Mutating a minibinder against a UspA domain-containing protein

The surface covered by the binder was a stretch of helix and loop on a UspA domain-containing protein from an unclassified Escherichia. It mixed aromatic and aliphatic side chains with several arginines, and the 93-residue minibinder lay against it with its second and third helices.

Target sequence: MYRNIVIPVNVFSRDDREQAFLHAQFFANVSSGHVHLLGFIPEYLRVLERGYISDMHRFKEGLRGQAVCRLAHIAEQLVLPEGFIHTYVHFGTLPEGIKELAEQQLADVIVLGATQELGFIDMLRQFSVPLLVI

Starting binder: SEIEEIAEEAIDQIQELIDKLEKAKDKKEADEVIDDFFEEHRDEFNENLDKVIDFYNELPEEGDKEYLVDDDEVFLEVMEQLERLEEVVEKFE

Predicted complex (target, then binder):
Amino acid sequence: MYRNIVIPVNVFSRDDREQAFLHAQFFANVSSGHVHLLGFIPEYLRVLERGYISDMHRFKEGLRGQAVCRLAHIAEQLVLPEGFIHTYVHFGTLPEGIKELAEQQLADVIVLGATQELGFIDMLRQFSVPLLVI
Amino acid sequence: SEIEEIAEEAIDQIQELIDKLEKAKDKKEADEVIDDFFEEHRDEFNENLDKVIDFYNELPEEGDKEYLVDDDEVFLEVMEQLERLEEVVEKFE
């Protein structure tokens, strides 16, 4: 039974999300479940934080503003009842963001795209929530 | 358009840096490449990147969703190149 589904989304990527969203939408609809979209901002920051961007706070807040708007647009592609789609934006390490959200929302599954290079899968395997890689 | 030209300039700068980093053999050389690039280009790069980010942050109201899809392709290309830059730098970690 899938009451709470977590889907991490790179909000600045052209990655194909179609299969992950179709599966999550199907599971949520048959279970009257919620979808939690975790929008993450990739870490562009190591080079730039070496002092090459003069106001990193302003830069990061600009990216957060864009991430919020893009994730809202992405969320509209899911067909679920009102109140069953939730969005969150995360700066930081993605595995920590996924674990934290999954614990807060009592997630039953984490849905990942099959085409993603996921160097953090080993870290997520130690977490008790099932992973679905589509 | 003016924002497309600014974004394309930022993309060119990022790609030049990536090309030089791909030729570096170790972290010491990569650090020198990065330092030399920004010694020469920092002010211009920051100005271009700030303009791109500021332009797109002024757009996102809920009523402009169709506009965002059609007009933000160059923004996504900038972000894609920044992500690729980070991936290249990461191999020297």

All the structures and binding outcomes here came from computation, and none was measured. At each step a script mutated the best design so far, which I call the baseline.

Step 1. With binder Asp35 to Phe, Arg42 to Asn, Asn46 to Gly and Glu83 to Arg, the predicted complex stayed about as stable as before. Position 35 lost its salt bridge to target Arg50 and hydrogen bond to Tyr52, while Asn42 and Arg83 only grazed the target. Gly46 still bonded to target Tyr52 through its backbone. The lost contacts may have mattered little, or been offset by a new hydrogen bond from binder Asn57 to target Gln66. The baseline stood.

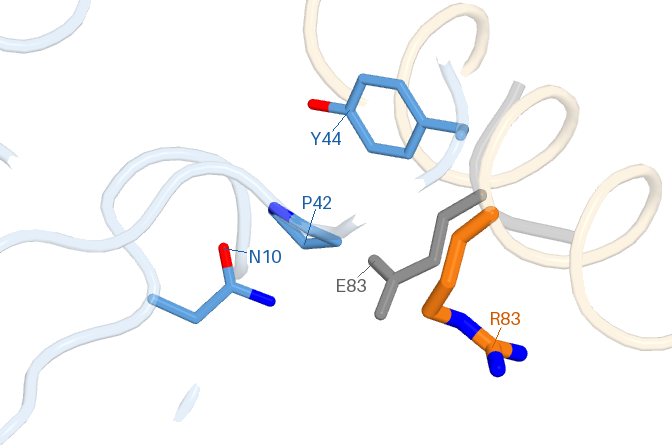
Glu83 to Arg beside target Asn10, Pro42 and Tyr44, with the old side chain gray, the new one orange and the target blue. Each close-up shows one of several predicted models, with close polar atoms joined by dashes; a bond that most other predictions lack is treated as absent in the text.

Step 2. I'd call binder Met79 to Glu a heavy loser for predicted binding. Methionine, on the third helix, had packed against target Phe12, Tyr44 and Leu63; with glutamate, the binder could not be placed reliably. Burying a charge among those hydrophobic residues was probably too costly, and the mutation was dropped.

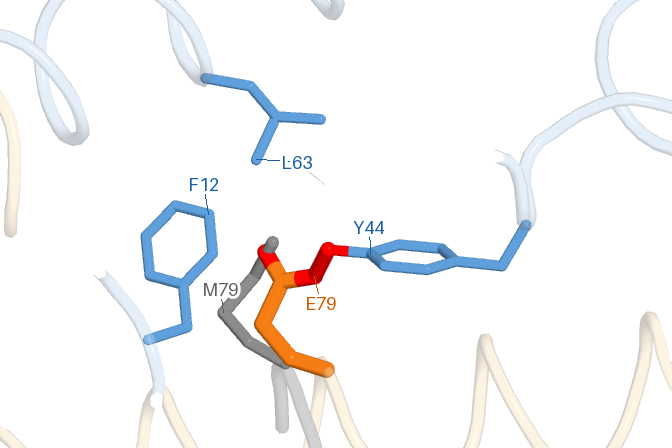
Met79 to Glu with target Phe12, Tyr44 and Leu63.

Step 3. Judged against the baseline, the variant with binder Asp54 to Asn, Met79 to Phe and Leu82 to Phe had a looser predicted hold. Asn54 gave up the salt bridge to target Arg58. Phe79 kept methionine's partners, and Phe82 reached target Leu48 as well as Tyr44. The lost charge or the bulkier rings could have been responsible, and none was kept.

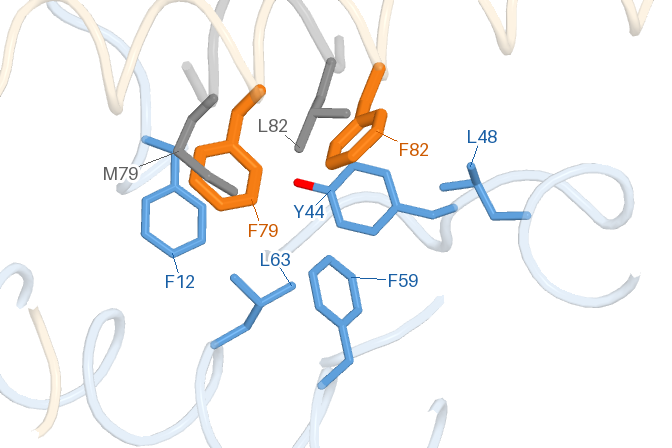
Met79 to Phe and Leu82 to Phe among target Phe12, Tyr44, Leu48, Phe59 and Leu63.

Step 4. Binder Asp50 to Glu, Tyr56 to His, Met79 to Phe and Glu90 to Val made for a worse binder in the model. Glu50 preserved the salt bridge to target Arg58, but Val90 could only lean on target Arg46, and His56 traded a backbone hydrogen bond to target Gln66 for packing. Phe79 again kept its partners in a rejected variant, which cast suspicion on the ring without isolating it.

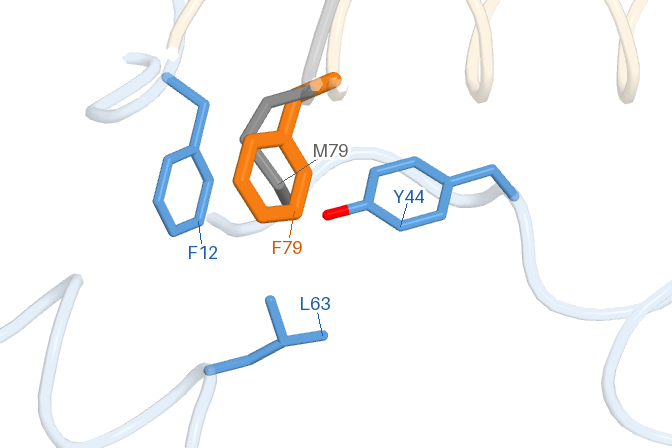
Met79 to Phe with target Phe12, Tyr44 and Leu63.

Step 5. Owing to binder Leu49 to Thr, Glu73 to Ala, Glu86 to Pro and Glu90 to Met, the modelled complex weakened. Thr49 and Ala73 scarcely reached their target partners, Phe59 and Arg14 respectively. Both salt bridges to target Arg46 disappeared, leaving Pro86 against Tyr44 and Met90 without a lasting partner. Proline may also have strained the third helix. The set was discarded.

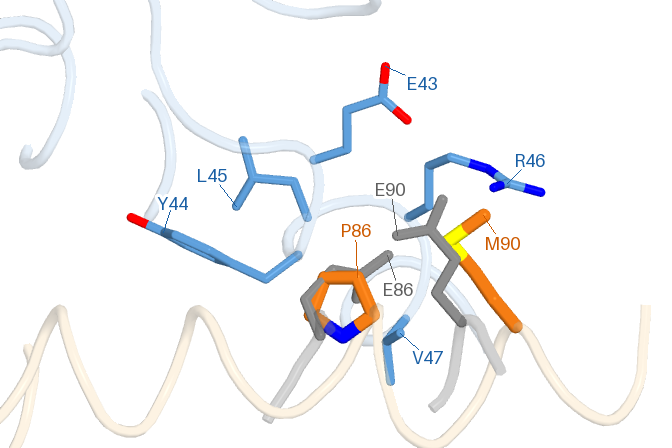
Glu86 to Pro and Glu90 to Met beside target Glu43, Tyr44, Arg46 and Val47.

Step 6. I'd call binder Phe75 to Ile a loser for computed binding, and it was not kept. The ring had lain against target Phe12, Gln66 and Arg70, whereas isoleucine made no stable contact. Hydrophobicity alone seemed insufficient here, perhaps because the shorter, branched side chain could not span the gap.

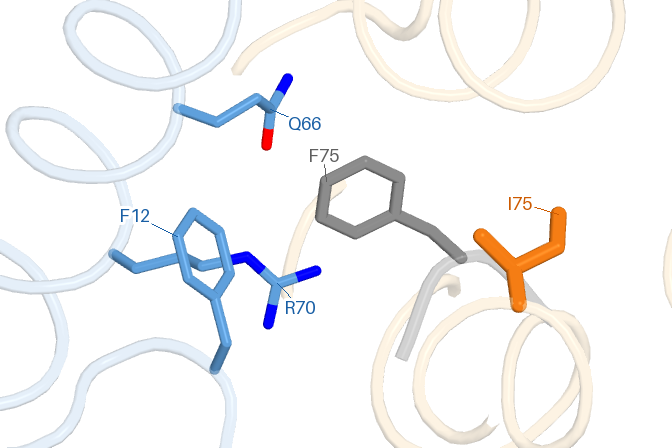
Phe75 to Ile with target Phe12, Gln66 and Arg70.

Step 7. With binder Phe75 to Val, the predicted hold was likewise looser than the baseline's. Valine also failed to engage the ring's partners, and binder Met79 slipped off target Tyr44. Phenylalanine stayed, its reach and flat face apparently useful.

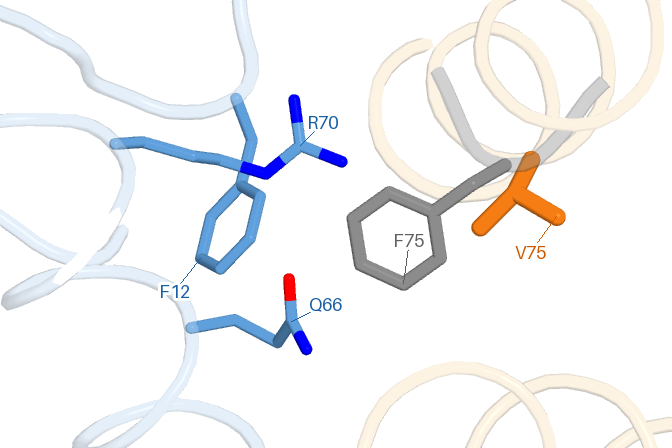
Phe75 to Val with target Phe12, Gln66 and Arg70.

Step 8. Binder Ile34 to Leu, Asp50 to Phe and Lys65 to Val made for a better predicted binder and became the baseline. Phe50, on the second helix, exchanged a salt bridge to target Arg58 for packing across target Ile53, Asp55, Arg58 and Phe59. Leu34 kept target Val47 and Tyr52 but left Arg50, and Val65 lost the salt bridge to target Glu76. Burying the new ring was the likeliest benefit, though it was never tested alone.

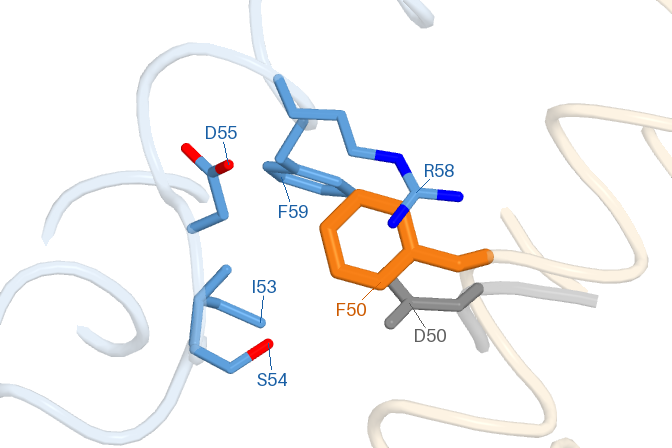
Asp50 to Phe with target Ile53, Ser54, Asp55, Arg58 and Phe59.

Step 9. Owing to binder Ile53 to Asn, Tyr56 to Phe, Asp70 to Ser and Met79 to Leu, the computed complex strengthened, and all were carried forward. Asn53 still packed against target Phe59 and Gly62 and added a hydrogen bond to the Phe59 backbone, which isoleucine's side chain could not offer. Phe56 kept its contacts with target Gln66, and position 70 stayed off the interface. Leu79 held target Phe12 and Tyr44 but not Leu63. Binder Phe38 and Phe45 also settled against target Leu48, so the credit could not be assigned to one mutation.

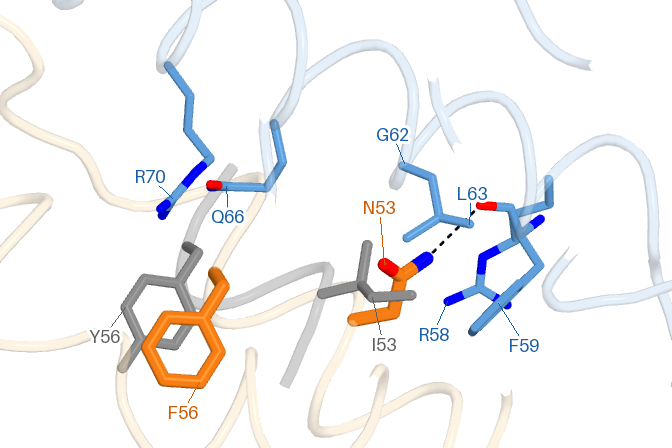
Ile53 to Asn and Tyr56 to Phe near target Phe59, Gly62, Leu63 and Gln66.

Step 10. I'd call binder Asn53 to Gln, Phe75 to Val, Leu76 to Ile and Leu85 to Arg a severe loser for predicted binding. No trustworthy pose emerged. The set disturbed the residue bonded to target Phe59, altered neighbors packed on target Phe12, and put a charge near target Val47. Val75 had already been unfavorable alone, and the others may have compounded it. The baseline stood.

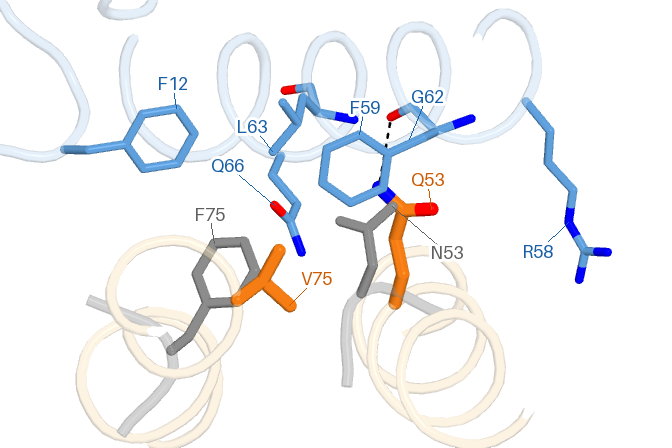
Asn53 to Gln and Phe75 to Val near target Phe12, Phe59, Gly62 and Gln66.

Step 11. Against the baseline, binder Leu79 to Ser gave a far looser predicted hold and was rejected. Leucine had packed against target Phe12 and Tyr44, and with serine the model found no convincing arrangement. Since a small, neutral polar residue failed as glutamate had, the site probably needed hydrophobic bulk as well as freedom from charge.

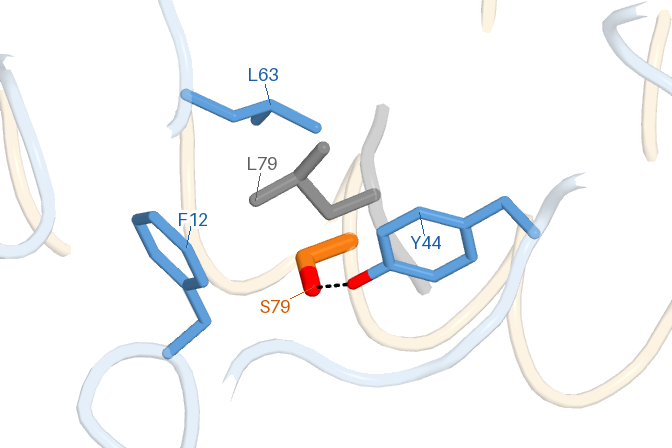
Leu79 to Ser with target Phe12, Tyr44 and Leu63.

Step 12. Binder Pro60 to Ala made for a better binder in the model and became the baseline. Proline had by then no persistent contact, while alanine packed against target Gln66 and Cys69. Binder Asn53 gained hydrogen bonds to Gln66 as binder Phe56 drew away from it, and binder Val65 met Cys69. Removing proline may have let the end of the second helix seat more comfortably.

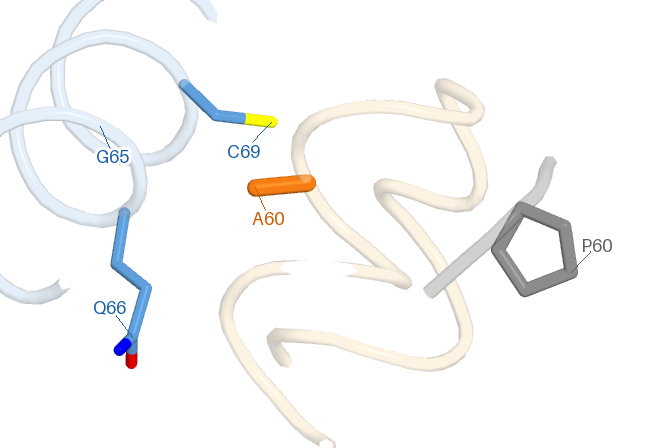
Pro60 to Ala near target Gly65, Gln66 and Cys69, with the old binder laid onto the new pose.

Step 13. With binder Phe56 to Tyr, Leu68 to Phe, Phe75 to Trp and Leu82 to Asn, the predicted complex weakened sharply. Tyr56 packed on target Gln66, but Trp75 only brushed it and lost target Leu63. Phe68 kept target Arg70 without Cys69. Asn82 replaced packing on target Tyr44 with a bond to its backbone and contact with Leu48, which binder Phe38 and Phe45 both left. Hydrophobic packing seemed to suffer widely, and nothing was retained.

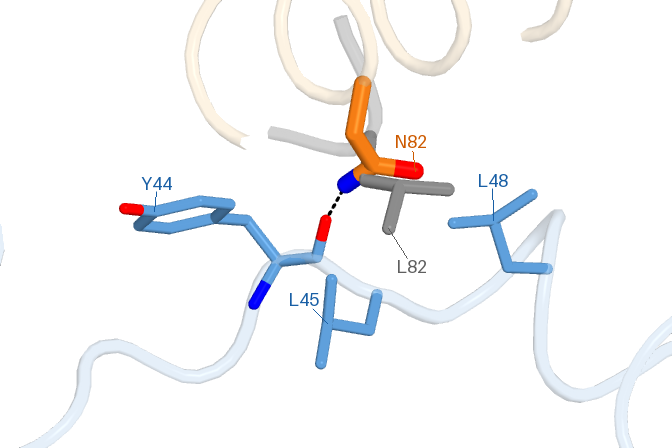
Leu82 to Asn with target Tyr44, Leu45 and Leu48.

Step 14. I'd call binder Asp64 to Glu neutral for predicted binding. Neither acid, in the loop between the second and third helices, made a steady contact with the target, which presumably explained the indifference. The baseline kept aspartate.

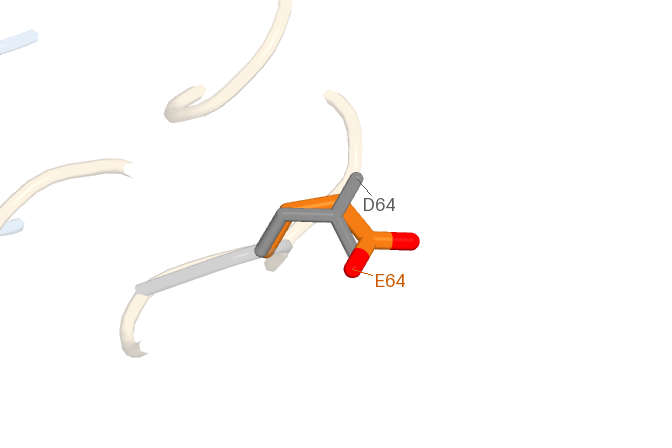
Asp64 to Glu, with no target residue close enough to be drawn.

Step 15. Judged against the baseline, binder Phe45 to Met, Phe56 to Leu, Phe75 to Ala and Leu85 to Val left a much looser computed hold. Leu56 packed on target Gln66 and Val85 kept target Val47, but Met45 lost target Leu48, and Ala75 lost target Leu63 and Gln66. Those vacated ring positions were the natural suspects, and the variant was dropped.

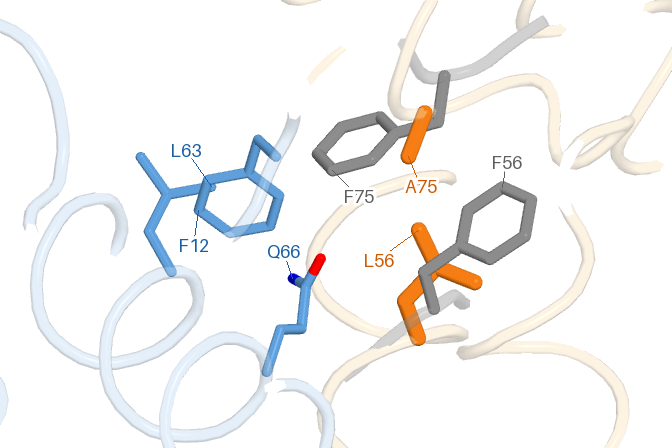
Phe75 to Ala and Phe56 to Leu near target Phe12, Leu63 and Gln66.

Step 16. Binder Leu34 to Ile, Phe38 to Tyr, Asn46 to Ser and Asn57 to Asp made for a worse predicted binder and were not kept. Ile34 moved from target Val47 and Tyr52 to Arg50. Tyr38 bonded to the target Val47 backbone but abandoned Leu48 and Tyr52. Ser46 lost asparagine's hydrogen bonds to target Tyr52 and Ser54, while Asp57 stayed against target Gly62. The grip around Tyr52 had apparently loosened.

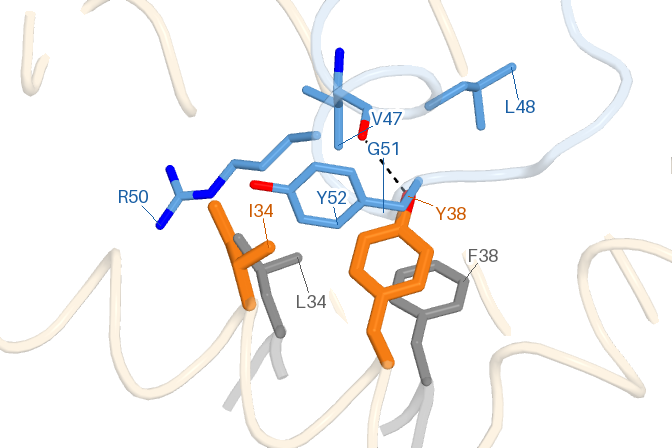
Phe38 to Tyr and Leu34 to Ile beside target Val47, Leu48, Arg50, Gly51 and Tyr52.

Step 17. Owing to binder Glu86 to Asp, the modelled complex weakened, so glutamate stayed. Aspartate kept the hydrogen bonds to the backbone of target Arg46 and Val47 but no longer packed on Val47, and binder Phe38 and Phe45 lost target Leu48. The shorter side chain may have shifted the binder to preserve those bonds, at the expense of packing.

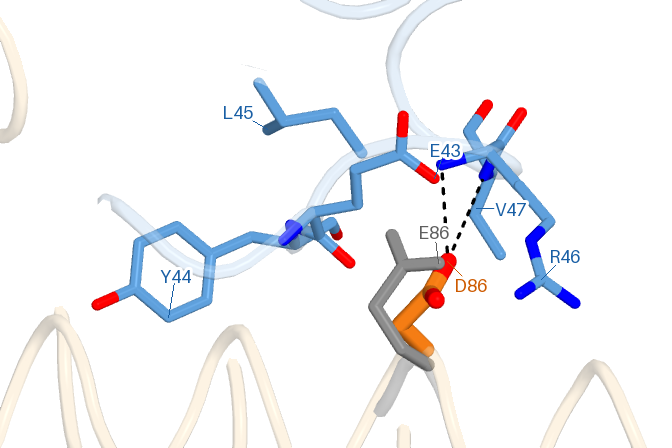
Glu86 to Asp with target Glu43, Tyr44, Arg46 and Val47.

The best design was the baseline from step 12, carrying the mutations of steps 8, 9 and 12. It was predicted to bind far better than the starting design, with a confidently modelled interface.

Final binder: SEIEEIAEEAIDQIQELIDKLEKAKDKKEADEVLDDFFEEHRDEFNENLFKVNDFFNELAEEGDVEYLVSDDEVFLEVLEQLERLEEVVEKFE

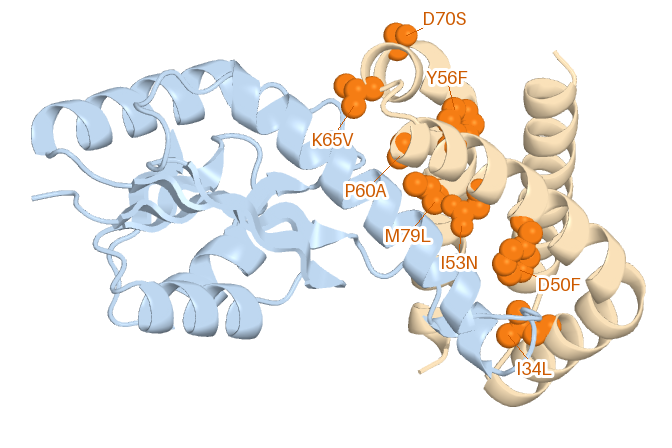
The final complex, with the target pale blue, the binder pale orange and the side chains that differ from the start as orange spheres.

The predictions favored a hydrophobic core on the binder's third helix: leucine or methionine at 79 against target Phe12 and Tyr44, and phenylalanine at 75 beside target Leu63 and Gln66. They also preferred glutamate to aspartate at binder 86, by the backbone of target Arg46 and Val47, and alanine to proline at binder 60, against target Gln66 and Cys69.

On weaker evidence from combined mutations, they favored binder Phe50 over target Ile53, Arg58 and Phe59, binder Asn53 bonding to target Phe59 and Gln66, and binder Leu34, Phe38 and Phe45 covering target Val47, Leu48 and Tyr52. Salt bridges to the target's arginines remained in the final design, but some could be given up without a net predicted loss. The clearest things to avoid were a charged or small polar residue at binder 79, a smaller aliphatic residue at 75, and a shortened acid at 86.